Biochemist: The target is the acyl-CoA thioester hydrolase YbgC from Planctomycetota.

Target sequence: MSTEHFPQNVTVDSNTTQIVPRYVETDQGGVVHHTVYPIYFEVGRTELLRDNGLAYSELEKAGVFFVVSDMTVKYRRPAFYDEKLLLITTCTKTTNARVEHHYELKRAETGVTLAEGTTTLACIDKQGKVCRMPEFMFPED

Starting nanobody: QLQLVESGGGLVQAGGSMRLSCAASRNIYLMVLGWHRQAPGKQRELVAKIGFVRATDADSVKGRFTISRDNTKNTVYLQMNSLKVEDTAVYYCAAARLWRRGAYWGQGTQVTVSS

Structural biologist: All structures and outcomes here are computed predictions, untested by experiment.

Biochemist: Numbering each chain sequentially, what does the binder mutation V32Y do?

Structural biologist: Val32 in CDR1 rests against target Val10 and Thr11. The mutant is predicted to bind more weakly. No reliable pose emerges; perhaps the ring is too bulky.

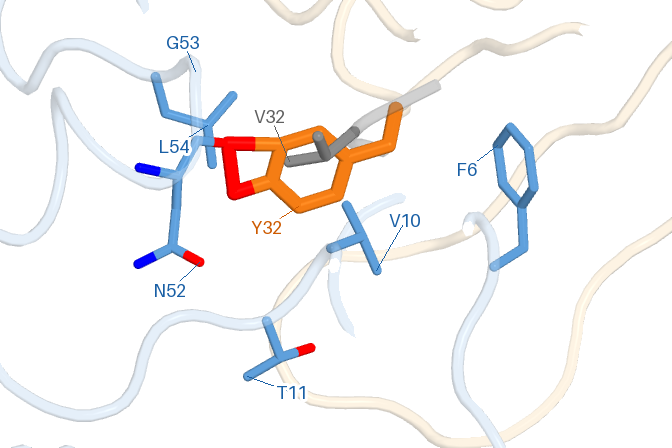
V32Y near target Val10 and Thr11, with the old side chain gray, the new one orange and target residues blue. Each close-up shows one of several predicted models, with close polar atoms joined by dashes; the discussion ignores those that don't recur across predictions.

Biochemist: And W99L?

Structural biologist: Trp99 in CDR3 nestles among target Phe66, Cys91, Val99, Met133 and Met137, and its backbone hydrogen-bonds to target Thr94. Predicted affinity is lower with leucine. The pose is uncertain, but leucine probably underfills this hydrophobic pocket.

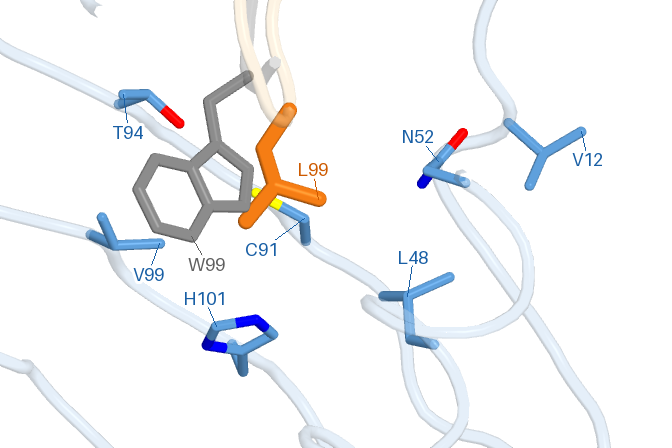
W99L near target Cys91, Thr94 and Val99.

Biochemist: What about R26S, V32M and R54K together?

Structural biologist: In CDR1, Arg26 grazes target Glu140, and Val32 meets target Val10 and Thr11. In CDR2, Arg54 forms a salt bridge with target Asp51 and hydrogen-bonds to target Arg50's backbone. The combination ranks worse. It has no dependable pose, and no single mutation can be blamed.

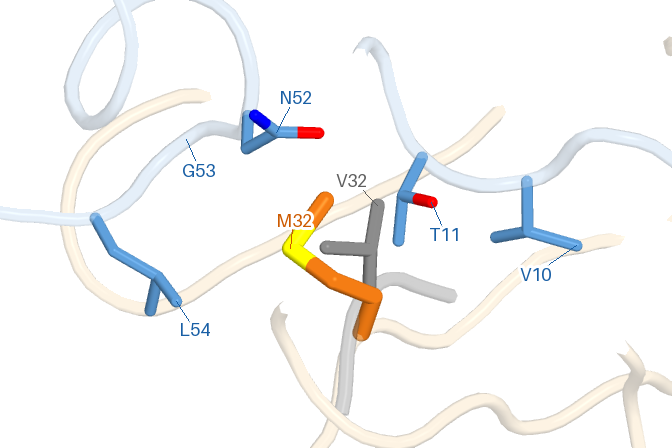
V32M near target Val10, Thr11 and Asn52.

Biochemist: And R26K alone?

Structural biologist: Arg26 has only that glancing contact with target Glu140. Predicted affinity is essentially unchanged. Lysine skims target Glu140 and Asp141, suggesting a peripheral position. Arginine stays.

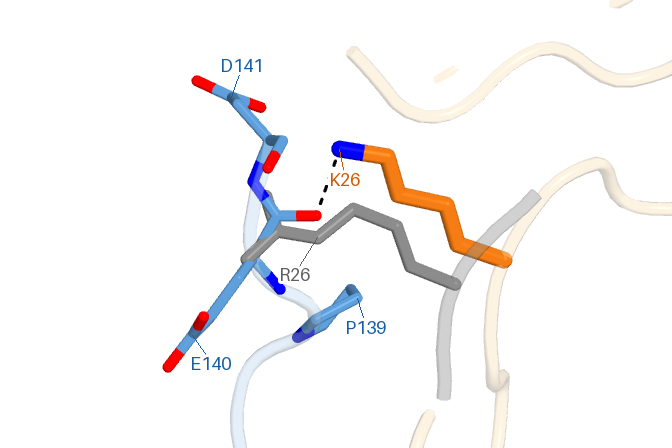
R26K near target Glu140 and Asp141.

Biochemist: What does Y29L do?

Structural biologist: Tyr29 in CDR1 lies against target Ala62 and Phe136. The mutant ranks about the same. Leucine keeps the Phe136 contact, which may suffice, but is not adopted.

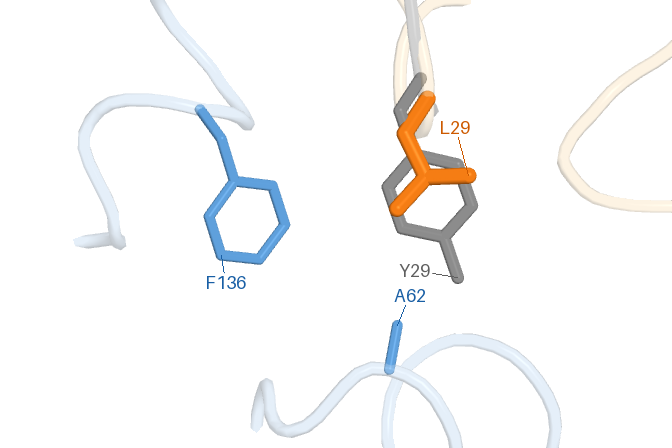
Y29L beside target Ala62 and Phe136.

Biochemist: How about V53I, R97K and G102I?

Structural biologist: Val53 in CDR2 pairs backbones with target Gly53 and touches target Leu54 and Glu58. In CDR3, Arg97 contacts target Phe138 and Pro139, while Gly102's backbone hydrogen-bonds to target Asn9. This step is expected to reduce affinity. Without a trustworthy pose, the cause is unclear. The start remains the best design so far.

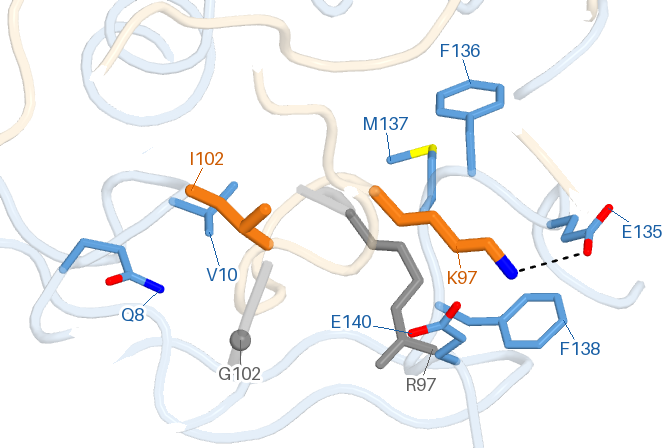
R97K and G102I near target Gln8, Val10, Phe136 and Phe138.

Biochemist: And A103M?

Structural biologist: Ala103 in CDR3 scarcely reaches target Gln8 and Val10. The mutant is predicted to bind more tightly and becomes the best design so far. Methionine lies against target Asn9 and Val10. Binder His36 and Lys49 gain hydrogen bonds to this loop's backbone, and binder Leu46 meets target Gln8. The longer side chain may help seat the loop.

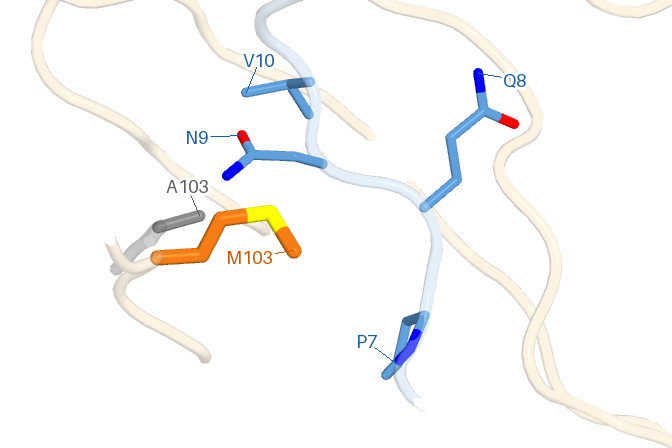
A103M beside target Gln8, Asn9 and Val10.

Biochemist: What about M103Y?

Structural biologist: That replaces the methionine against target Asn9 and Val10. It ranks far worse, with no reliable pose. A rigid ring may not fit where a flexible chain does, and Met103 stays.

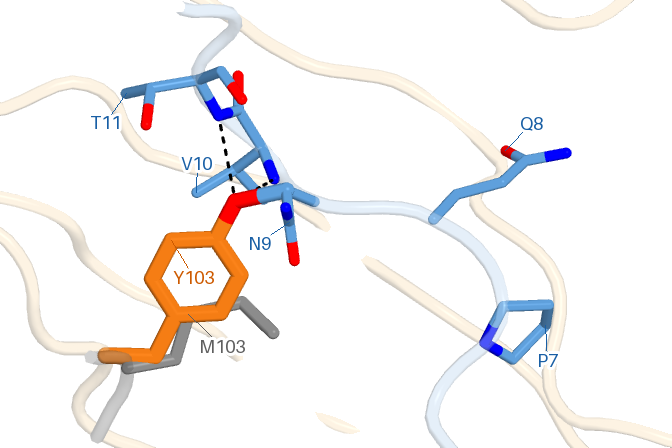
M103Y beside target Asn9 and Val10.

Biochemist: And F52Y?

Structural biologist: Phe52 in CDR2 touches target Leu54 and Glu58 and pairs backbones with target Gly53. Tyrosine makes a comparable predicted binder and is not kept. The Leu54 contact goes, as does a salt bridge from binder Arg97 to target Glu140. The backbone hydrogen bond survives and may matter more.

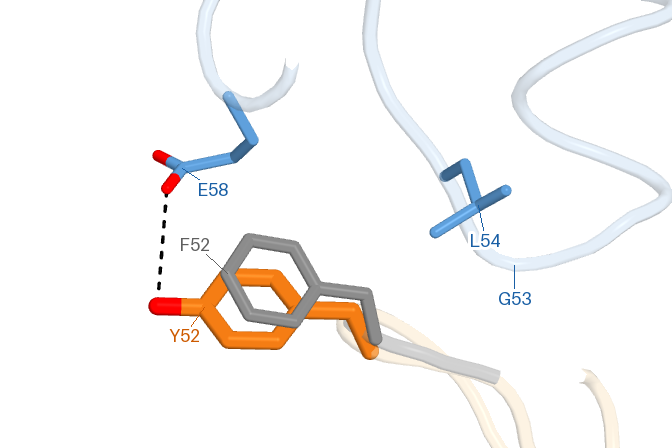
F52Y near target Gly53, Leu54 and Glu58.

Biochemist: What happens with W99V?

Structural biologist: Trp99 still occupies the target pocket around Phe66, Met133 and Met137. Predicted affinity is far lower with valine, and the pose is unresolved. Like leucine, it is probably too small. Tryptophan stays.

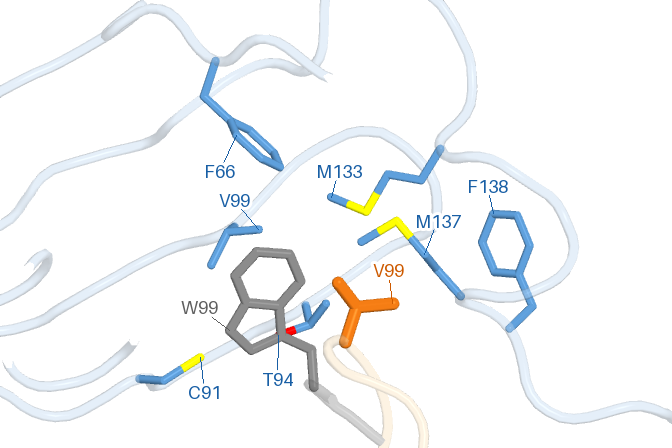
W99V among target Phe66, Met133 and Met137.

Biochemist: And R97Y?

Structural biologist: Arg97 now forms a salt bridge with target Glu140. The mutation is expected to enhance affinity and is carried forward. Tyrosine lies against target Phe136, Met137 and Pro139. Binder Trp99 also reaches target Leu59, and binder Arg100 hydrogen-bonds to target Pro139's backbone. Covering this nonpolar patch plausibly outweighs the lost charge pair.

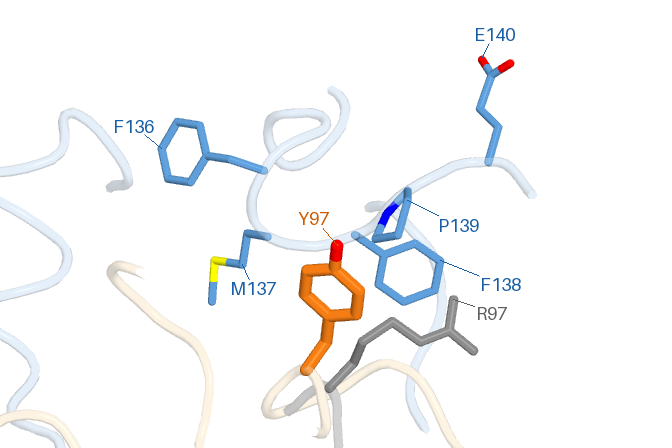
R97Y near target Phe136, Met137, Pro139 and Glu140.

Biochemist: What about L30W, V32I and F52A in one step?

Structural biologist: Leu30 in CDR1 touches target Leu59 and Phe136; Val32 meets target Val10, Thr11 and Asn52; Phe52 leans on target Glu58. The trio ranks better, becoming the best design so far. Trp30 adds target Glu58, Ala62 and Met137, Ile32 trades target Asn52 for Leu54, and Ala52 keeps the backbone bond to target Gly53. This step alone cannot apportion credit.

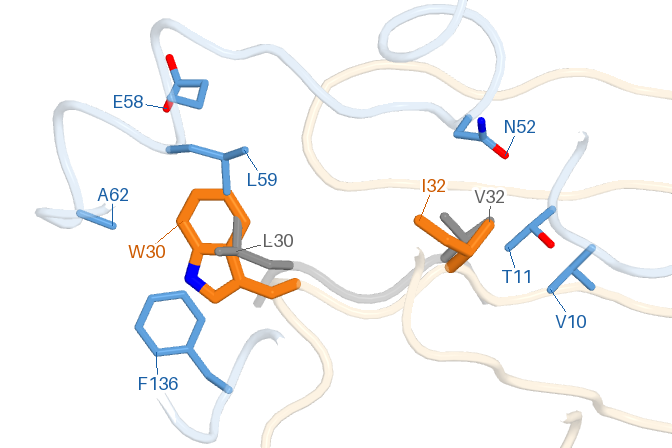
L30W and V32I near target Val10, Thr11, Leu59 and Phe136.

Biochemist: And reverting one of those, with W30L?

Structural biologist: Trp30 spans target Glu58, Leu59, Ala62, Phe136 and Met137. Leucine gives a better predicted binder and is kept. It retains target Leu59, Phe136 and Met137. Binder Tyr29 now hydrogen-bonds to target Glu58, while binder Tyr97 and Leu98 regain target Met137 and Leu49, respectively. Tryptophan probably crowds its neighbors, so the previous gain likely comes from V32I, F52A or both.

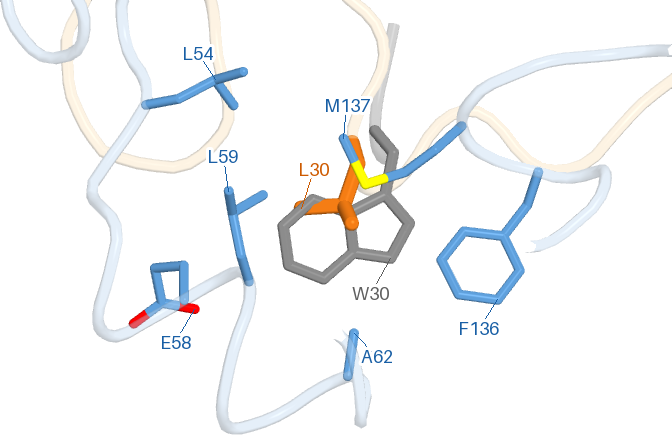
W30L near target Glu58, Leu59, Phe136 and Met137.

Biochemist: What does Y97N do?

Structural biologist: Tyr97 covers target Phe136, Met137 and Pro139. The mutant is predicted to bind more weakly. Asparagine only brushes them, seemingly too short and polar for this patch. Tyrosine stays.

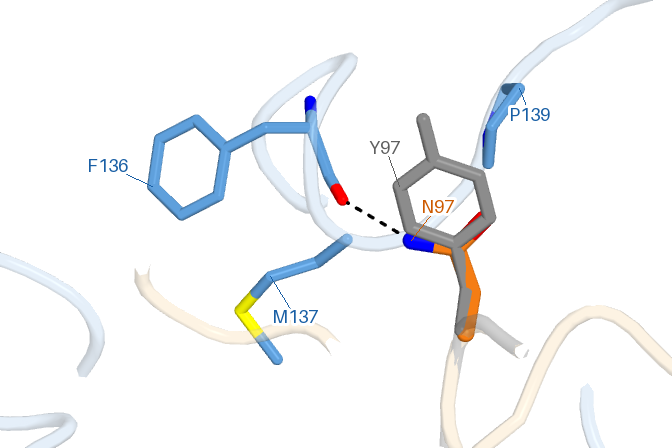
Y97N beside target Phe136, Met137 and Pro139.

Biochemist: And Y29L, R101P and M103A together?

Structural biologist: Tyr29 hydrogen-bonds to target Glu58, Arg101 in CDR3 pairs with target Asp13, and Met103 contacts target Asn9 and Val10. The result is a far poorer predicted binder and is dropped. The replacements make only marginal contact. Binder His36, Leu46 and Lys49 also lose the interactions that came with Met103, so M103A probably contributes, though its share is unknown.

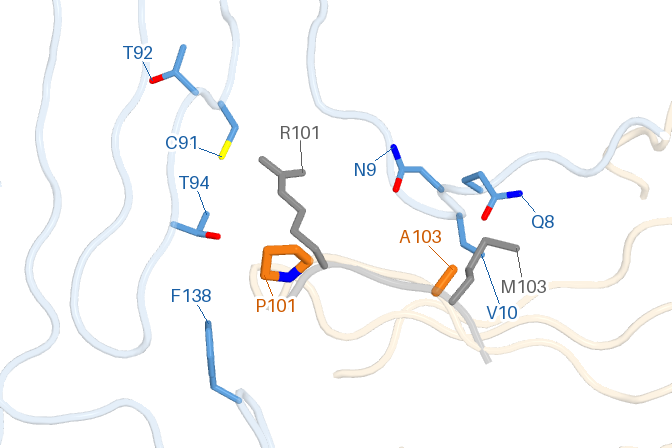
M103A and R101P near target Gln8, Asn9, Val10 and Thr94.

Biochemist: Which design is best overall?

Structural biologist: The one carrying V32I, F52A, R97Y and A103M. It ranks far better than the start, with a confidently predicted interface.

Its sequence: QLQLVESGGGLVQAGGSMRLSCAASRNIYLMILGWHRQAPGKQRELVAKIGAVRATDADSVKGRFTISRDNTKNTVYLQMNSLKVEDTAVYYCAAAYLWRRGMYWGQGTQVTVSS

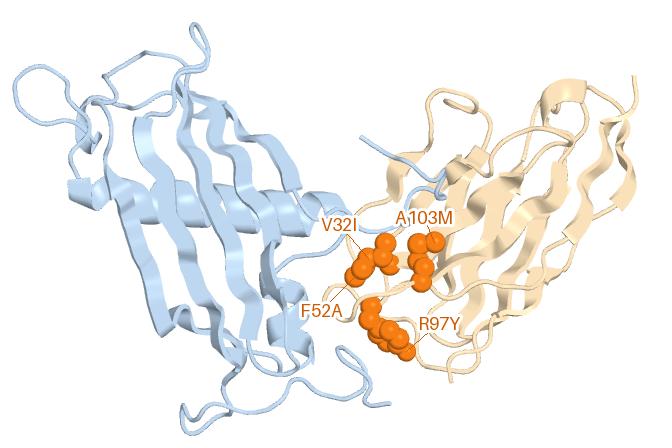
The final complex, with the target pale blue, the binder pale orange and side chains differing from the start as orange spheres.

Biochemist: What does this target want from a binder?

Structural biologist: The predictions favor hydrophobic side chains sized to their sites. In CDR3, that means tryptophan at 99 for the target's Phe66 pocket, tyrosine at 97 over target Phe136, Met137 and Pro139, and flexible methionine at 103 against target Asn9 and Val10. In CDR1, they favor leucine at 30 and a branched aliphatic residue such as isoleucine at 32.

Binder positions 52 and 53 hold target Gly53 through their backbones, and 52 appears not to need a ring. Binder Arg54, Arg100 and Arg101 pair with target Asp51, Asp141 and Asp13, respectively, although no step isolates their value.

The predictions disfavor smaller aliphatic residues at 99, a short polar one at 97, tyrosine at 32 or 103, and tryptophan at 30, even though it touches more of the target than leucine does.